Greasy and charged at once: designing a minibinder for a GIY-YIG domain

The target is a GIY-YIG domain-containing protein, and the binder is an 80-residue minibinder. The chosen site poses a mixed chemical problem. Leucines, isoleucines and a phenylalanine ask for greasy side chains, but lysines and a glutamate sit among them, and acidic loops lie close by. A binder has to cover the oily parts without stranding charge.

Target sequence: MKGTYVILLECLKNCKLSIGSLGEVSFKKGYYAYVGSAMNNLEKRLKRHLLKDKKVFWHIDYLTTSGNFIIRRIFIKISNRKEEDKVAGILEKEFSYIIRFGSSDSKNRSHLFIIKKVDNLIKILKNLGFMELDMKSFAAAEE
Starting binder: KKKKDKKYKKKGKKVLRKGGGKGFKKQLKKDKRKEQKFERLAKKAKNKEDREIYLQLAVKALQRKMKYLIQYRLYPDYIQ

Predicted starting complex, target first:
Amino acid sequence: MKGTYVILLECLKNCKLSIGSLGEVSFKKGYYAYVGSAMNNLEKRLKRHLLKDKKVFWHIDYLTTSGNFIIRRIFIKISNRKEEDKVAGILEKEFSYIIRFGSSDSKNRSHLFIIKKVDNLIKILKNLGFMELDMKSFAAAEE
Amino acid sequence: KKKKDKKYKKKGKKVLRKGGGKGFKKQLKKDKRKEQKFERLAKKAKNKEDREIYLQLAVKALQRKMKYLIQYRLYPDYIQ
């Protein structure tokens, strides 16, 4: 299955992380949305993001392996087209962002957005045709 | 006590692999077929409403696969 995804993460405490080529990045306690796509295997990509023990490859891996970020919600849009740049461009108009996070190969300023009101994000994603995964089973596995 | 600890670890792995080995592969194969079926039906859908229903069914199948794989994380990398 192919598609575009948005992962809602919670930063549990204010922190600073060294994010590969971005250097040191400061994060405030709160919510962040990461936009990505999987053109090979969407379920494998999403499962990999949920693993806390993995070799760092993408900028988001620095967050998910840090122990300070928890994946709270996952939204997906099934598509044979890579729509991550389009979605990031729409979110860029509505949210503040971490400059150049996950966007080194993109014209977008960022693929990681600072989310002050989660309901605003959900409304936008619903209008774009995203469906939310049921995270209850994932939360139980994390506990 | 060392033998006891080794035996318990081995027993635990056997139970998970036995319960998830044959039945696990069969369930994953069923869910993969459902996902592929509903994705094809969505592409052929005559209207937007039917397309959305089939996509929701495909997502349900994907989610069952993810839930099962997360619960049986001791299994080999089955979805590669």

All structures and outcomes here are computed; nothing was measured. The starting binder has no reliable predicted pose, so its contacts are unknown. Each design below mutates the current lead, which changes only when a design is predicted to do better.

1. Can helix 2 of the binder take two conservative swaps, L62V and K65R? The first shortens a greasy side chain; the second keeps a positive charge.
Result: predicted affinity decreases, and the starting binder remains the lead. Neither version has a pose firm enough to show contacts at 62 or 65, so the model offers no structural reason.

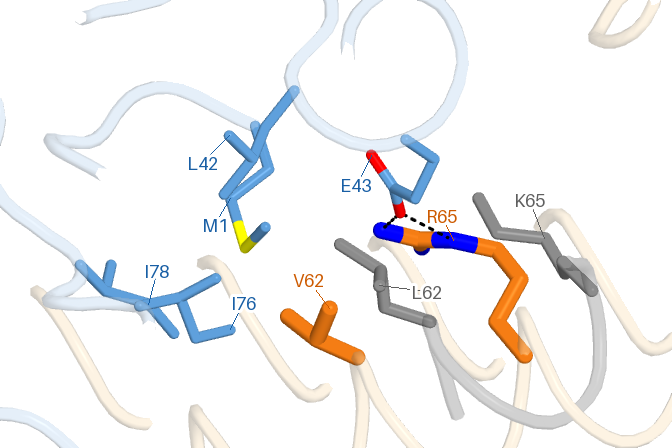
Close-up of L62V and K65R near target residues M1, L42, E43, I76 and I78, with old side chains gray, new ones orange and the target blue. The close-ups each come from a single predicted structure, whose polar contacts are dashed; the text counts only contacts that most of the models share.

2. What if the greasy residues of helix 2 change shape, with L55F and M66I? One becomes a larger aromatic, the other a branched side chain.
Result: this design also drops in predicted affinity, and the lead stays put. The pose is still unreliable, so the loss can't be traced to any contact.

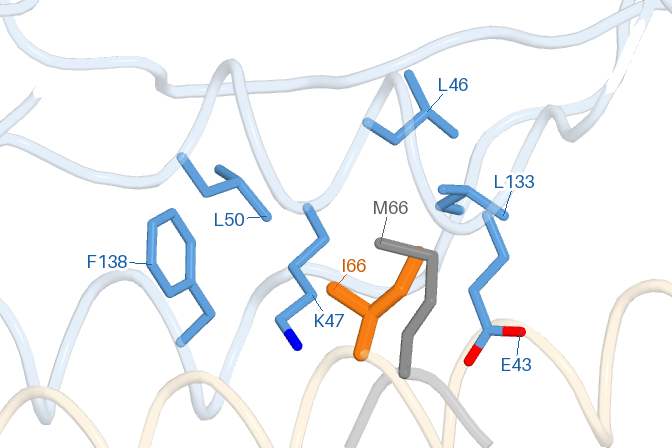
Close-up of M66I near target residues E43, L46, K47, L50, L133 and F138.

3. How does helix 2 respond to Q56E, L69S and I70L, which add a negative charge, swap grease for a small polar group, and reshape a greasy side chain?
Result: predicted affinity increases, and all three mutations are carried forward. Contacts now appear. S69 hydrogen-bonds to the target's K47 and rests against it, L70 covers K47 and L50, and E56 only grazes M131. A likely reason is that polar S69 suits charged K47 while L70 suits oily L50, though the three were not separated.

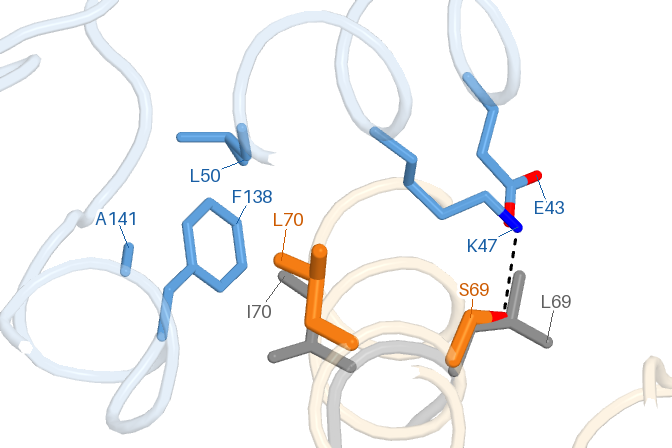
Close-up of L69S and I70L near target residues E43, K47, L50, F138 and A141.

4. Does the current lead gain from A45S in a loop plus M66L and R73D in helix 2?
Result: predicted affinity is essentially unchanged, so the lead stays. Residue 45 has no steady target contact either way. L66 keeps M66's contacts with E43, L46, K47 and F138, trading L133 for L50. R73 had only brushed L51, whereas D73 forms a salt bridge with K47. That opposite-charge pairing brings no visible net benefit in this combination.

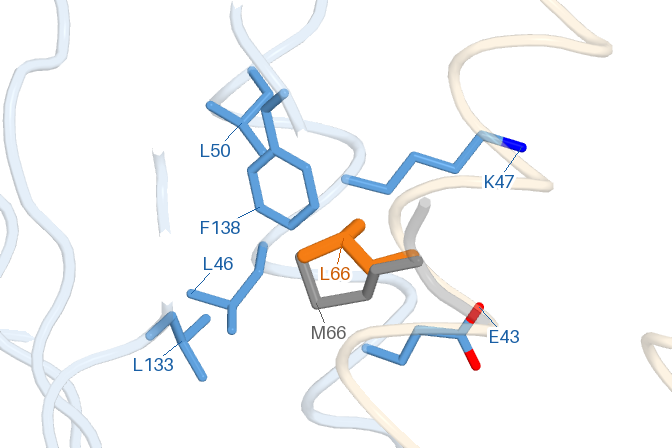
Close-up of M66L near target residues E43, L46, K47, L50, L133 and F138.

5. Can helix 2 accept E56P, Q63T and L70F together?
Result: predicted affinity decreases; the lead is kept. The reliable pose disappears, and with it Q63's contacts with the target's L133 and D134, including a hydrogen bond to the D134 backbone, and L70's cover over K47 and L50. Proline commonly disrupts helices, so E56P is a plausible culprit, but the other two changes could contribute.

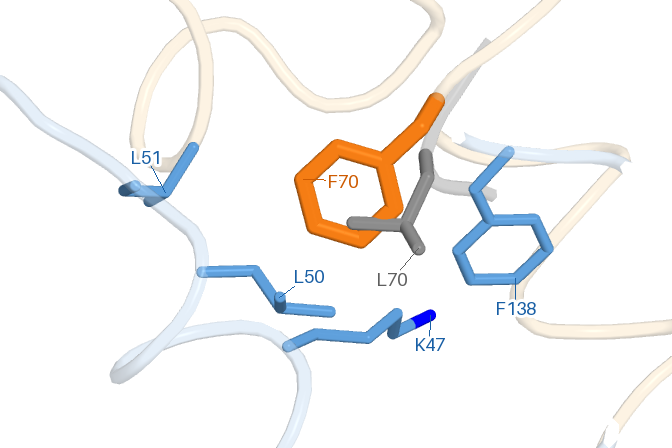
Close-up of L70F near target residues K47, L50, L51 and F138.

6. What do two charge-removing mutations do, E35M in helix 1 and K65W in helix 2?
Result: predicted affinity increases by a large margin, and both mutations are carried forward. E35 had touched the target's M1 while sitting near E43, a like charge; M35 lies against both. K65 gives up a salt bridge with E43, but W65 spreads over E43, K44 and K47. The pose also shifts, letting K32 form its own salt bridge with E43. Relief of the E35–E43 repulsion probably helps, though the shares of the two mutations are unknown.

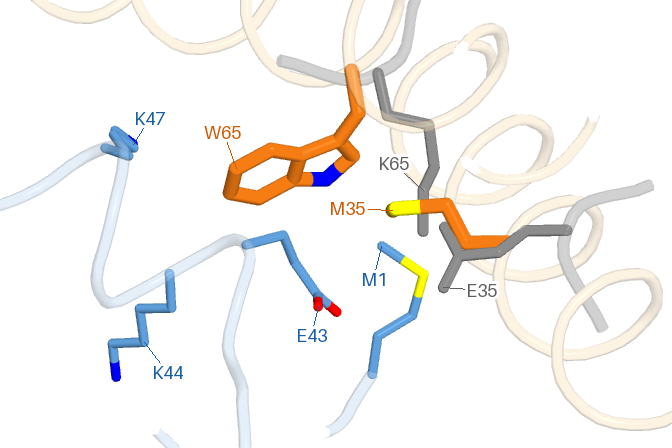
Close-up of E35M and K65W near target residues M1, E43, K44 and K47.

7. Can smaller side chains do the job, with Y8S in a loop and S69A and L70T in helix 2?
Result: this design loses predicted affinity, and the lead stands. Residue 8 has no steady contact before or after. A69 still touches the target's K47 but cannot keep the side-chain hydrogen bond. T70 exchanges greasy contact with L50 and F138 for a hydrogen bond to the F138 backbone. The likely cost is lost oily cover at 70, lost polarity at 69, or both.

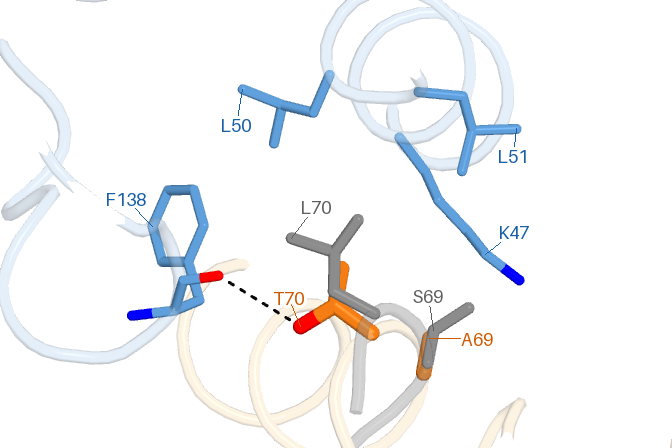
Close-up of S69A and L70T near target residues K47, L50, L51 and F138.

8. Would bulk and charge serve better: Y8W in the loop, V59I and S69D in helix 2?
Result: predicted affinity decreases sharply, leaving the lead in place. On paper the contacts look richer. I59 reaches the target's I76 and I78 as well as M131, and D69 replaces a hydrogen bond to K47 with a salt bridge. Elsewhere, Q63 leaves F138 and M66 leaves K47. Those small losses don't clearly explain so large a drop.

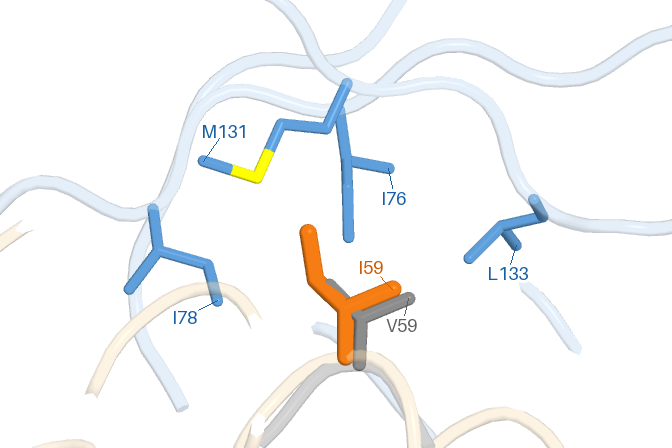
Close-up of V59I near target residues I76, I78, M131 and L133.

9. What follows from K43F in helix 1 with R64N and M66L in helix 2?
Result: predicted affinity increases, and the three mutations join the lead. K43 had merely grazed the target's N80; F43 lies against I78, S79 and N80. N64, like R64, has no steady contact. L66 keeps K47 and F138 but leaves L46 and L50. The new aromatic contact with oily I78 is the likeliest source of the gain, though it isn't isolated.

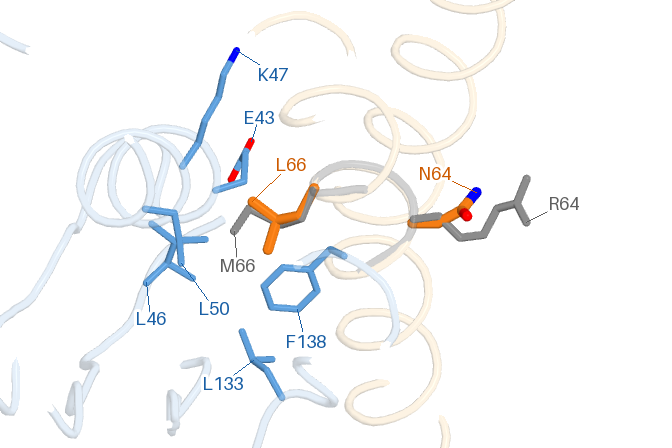
Close-up of R64N and M66L near target residues E43, L46, K47, L50, L133 and F138.

10. Does the far end of helix 2 matter? This design pairs Q71L and L74K there with L16Y in a loop.
Result: predicted affinity holds about level, and the lead is unchanged. L71 settles on the target's A141, which Q71 had only skimmed. K74 stays against E142 and adds a hydrogen bond to its backbone. Residue 16 remains out of contact. Extra contacts at this edge apparently add little.

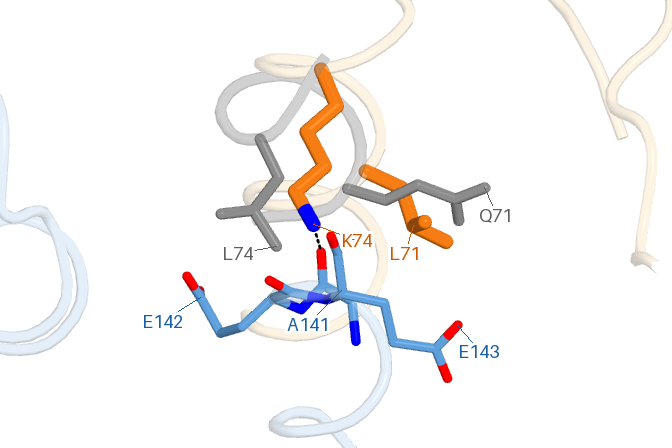
Close-up of Q71L and L74K near target residues A141, E142 and E143.

11. How do E39I and F43Q in helix 1 combine with Q63F in helix 2?
Result: there is a large decrease in predicted affinity, so the lead remains. I39 loses E39's hydrogen bond to the target's K2 backbone and its contact with M1, touching I78 instead. Q43 merely skims N80. F63 gains S137 but loses L133 and the hydrogen bond to the D134 backbone. The pose shifts too. Losing polar partners at 39 and 63 and the aromatic at 43 plausibly adds up.

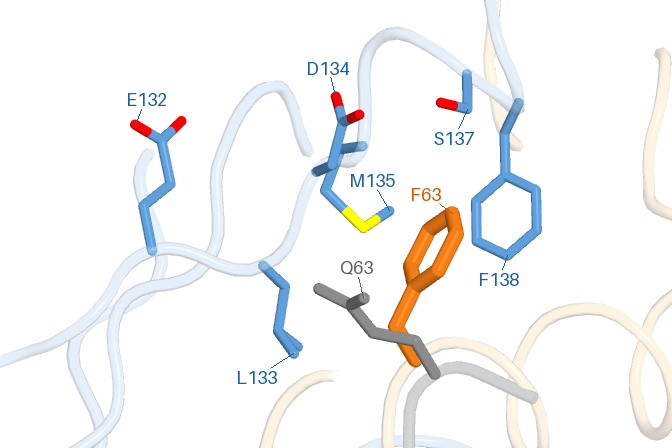
Close-up of Q63F near target residues E132, L133, D134, M135, S137 and F138.

12. What if helix 2 carries L55I, W65H and Q71L?
Result: predicted affinity falls far below the lead, which is retained. H65 touches only the target's E43, whereas W65 also covers K44 and K47. I55 has a weaker hold on I78, and L71 makes no steady contact. Histidine's smaller ring probably covers too little here, but L55I may share the blame.

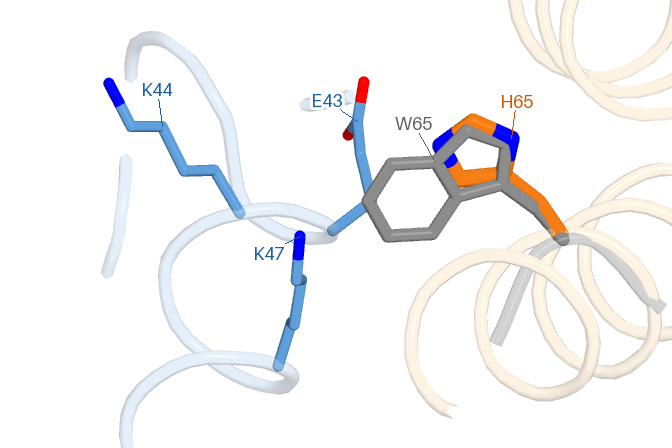
Close-up of W65H near target residues E43, K44 and K47.

13. Can the edges be trimmed, with K32S in helix 1 and V59A and R73T in helix 2?
Result: predicted affinity stays about the same, and the lead doesn't change. S32 loses the hydrogen bond to the target's N41 and the salt bridge with E43. A59 touches M131 only lightly. T73 keeps L51 and gains a hydrogen bond to K47, which may offset part of the loss.

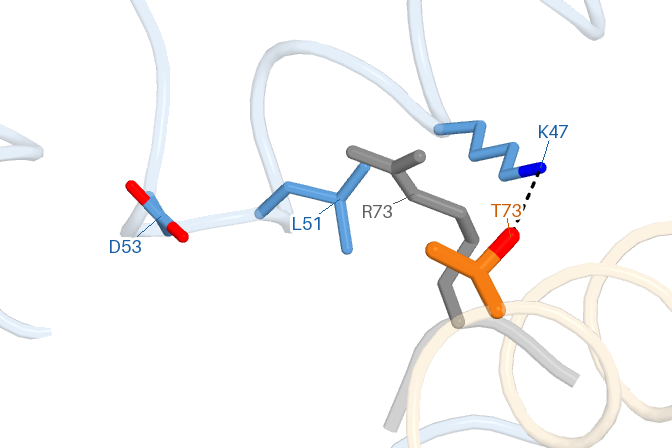
Close-up of R73T near target residues K47, L51 and D53.

14. Can polarity and aromaticity trade places, with K32Y in helix 1, W65Q in helix 2 and Y78R in a loop?
Result: predicted affinity decreases greatly, and the lead survives. Y32 still touches the target's E43 but has lost the salt bridge and the hydrogen bond to N41. Q65 only skims E43 and K47. Residue 78 makes no steady contact, and the pose shifts. Loss of the broad aromatic surface at 65 is a reasonable suspect.

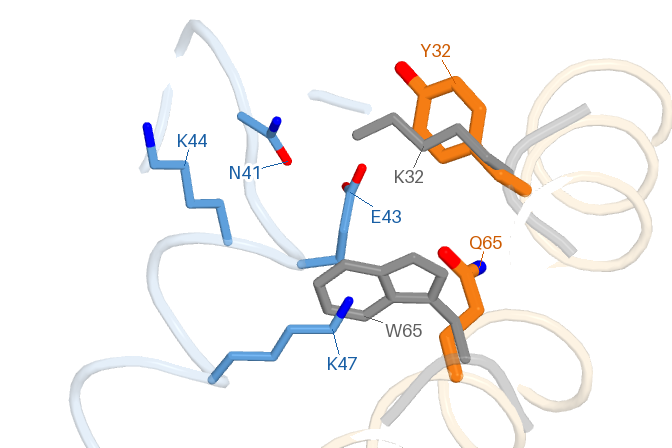
Close-up of K32Y and W65Q near target residues N41, E43, K44 and K47.

15. What do K32I in helix 1 and L62V and K67H in helix 2 do together?
Result: again the predicted affinity drops by a large amount; the lead is kept. I32 has no steady contact. V62 keeps the target's M1 but swaps E43 and L133 for I76. H67 holds F138 and adds S137. The shorter side chain at 62 may cover too little, though it can't be separated from K32I.

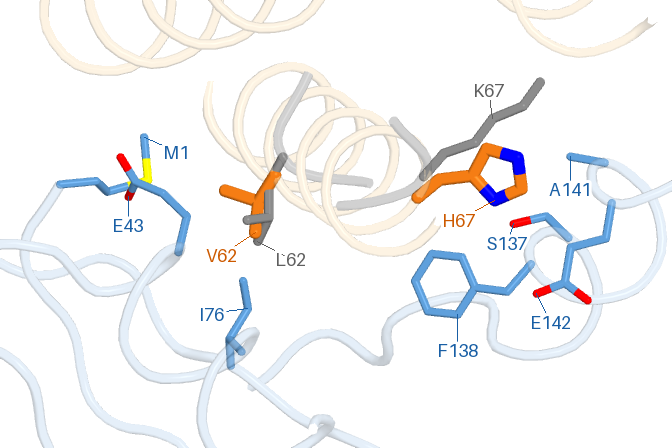
Close-up of L62V and K67H near target residues M1, E43, I76, S137, F138, A141 and E142.

16. Does a new positive charge help, with M35K in helix 1 alongside V59M and R73A in helix 2?
Result: predicted affinity is much lower, and the lead holds. K35 forms a salt bridge with the target's E43, but K32 loses its own contacts with E43 and N41. The two lysines probably compete for one glutamate. M59 gains I76, E132 and L133 without rescuing the design, and A73 still touches L51.

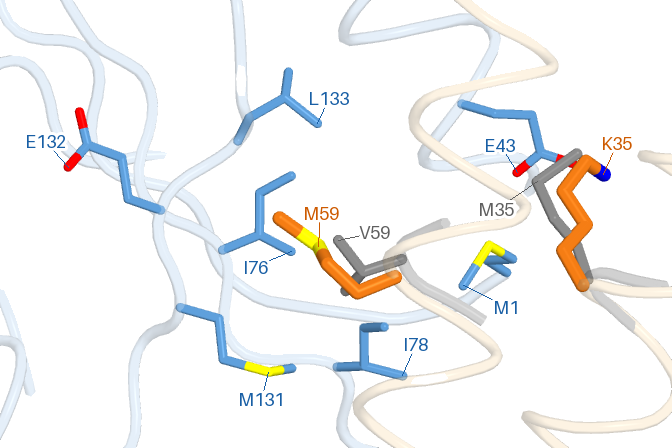
Close-up of M35K and V59M near target residues M1, E43, I76, I78, M131, E132 and L133.

17. What happens when charges change at E39K in helix 1 and Q63D in helix 2, along with Y75F?
Result: a steep decrease in predicted affinity leaves the lead as it was. K39 loses the hydrogen bond to the target's K2 backbone. D63 keeps its hydrogen bond to the D134 backbone but no longer lies against L133, D134 or F138. F75 loses a faint contact with E143. A negative charge at 63, beside acidic D134, is probably unfavorable.

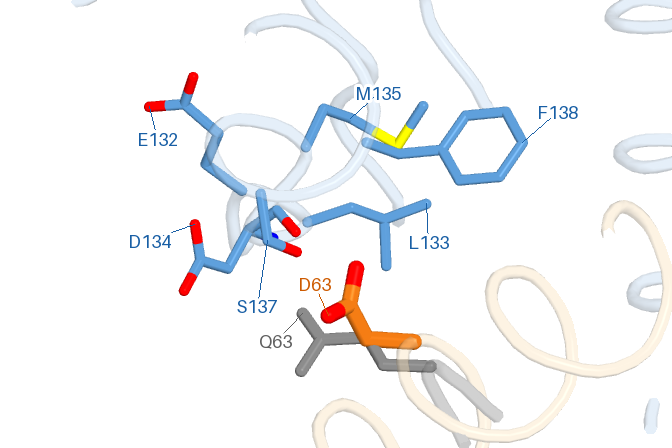
Close-up of Q63D near target residues E132, L133, D134, M135, S137 and F138.

18. Do two phenylalanines, L70F and R73F in helix 2, work with M35Q in helix 1?
Result: predicted affinity decreases strongly, so the lead stands. Q35 still touches the target's M1 and E43, but with a polar side chain. F70 trades L51 for K47 while keeping L50, F73 loses L51, and S69 loses its hydrogen bond to K47. Bulky rings may fit poorly here, but the contacts don't settle which mutation matters most.

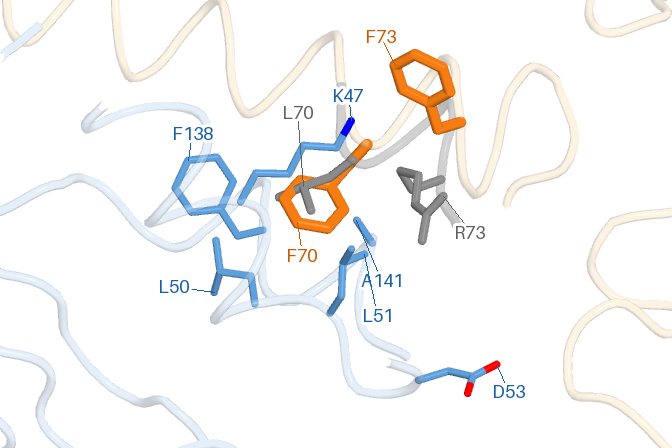
Close-up of L70F and R73F near target residues K47, L50, L51, D53, F138 and A141.

The best design overall is design 9, predicted to be far better than the start. It carries E35M, K43F, Q56E, R64N, K65W, M66L, L69S and I70L.

Final binder: KKKKDKKYKKKGKKVLRKGGGKGFKKQLKKDKRKMQKFERLAFKAKNKEDREIYLELAVKALQNWLKYSLQYRLYPDYIQ

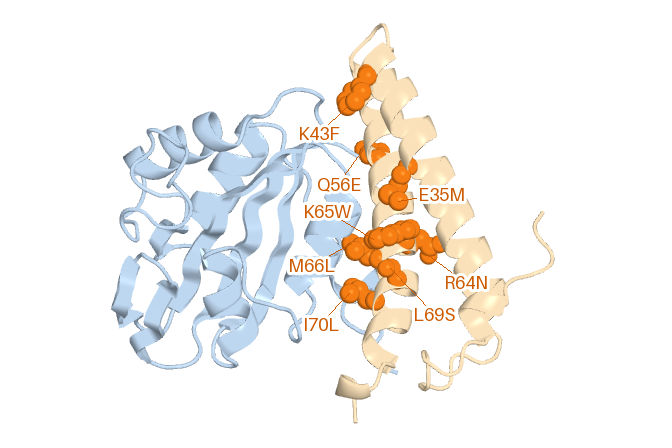
The whole modelled complex, with the target pale blue, the binder pale orange, and side chains that differ from the start shown as orange spheres.

What does this target want from a binder? The predictions favor a broad aromatic at 65, lying over E43, K44 and K47: both histidine and glutamine there came with large predicted losses. They also favor an uncharged, greasy residue at 35, phenylalanine at 43 against I78, and leucine at 62 and 70. Serine suits 69, where it can hydrogen-bond to K47, and glutamine suits 63, where it reaches the D134 backbone. Glutamate at 39 looks useful for the K2 backbone.

Other positions seem more forgiving. K32 pairs well with E43, yet serine there was tolerated in one combination. Position 73 accepted aspartate or threonine, and 71 and 74 changed without clear effect in design 10.

The predictions advise against proline at 56, a second lysine competing for E43, and larger side chains at 59, where alanine was tolerated but isoleucine and methionine accompanied large losses. Most mutations were tested in groups, so these are leanings, not proofs. The broadest lesson is that added contacts, even salt bridges, did not reliably raise predicted affinity.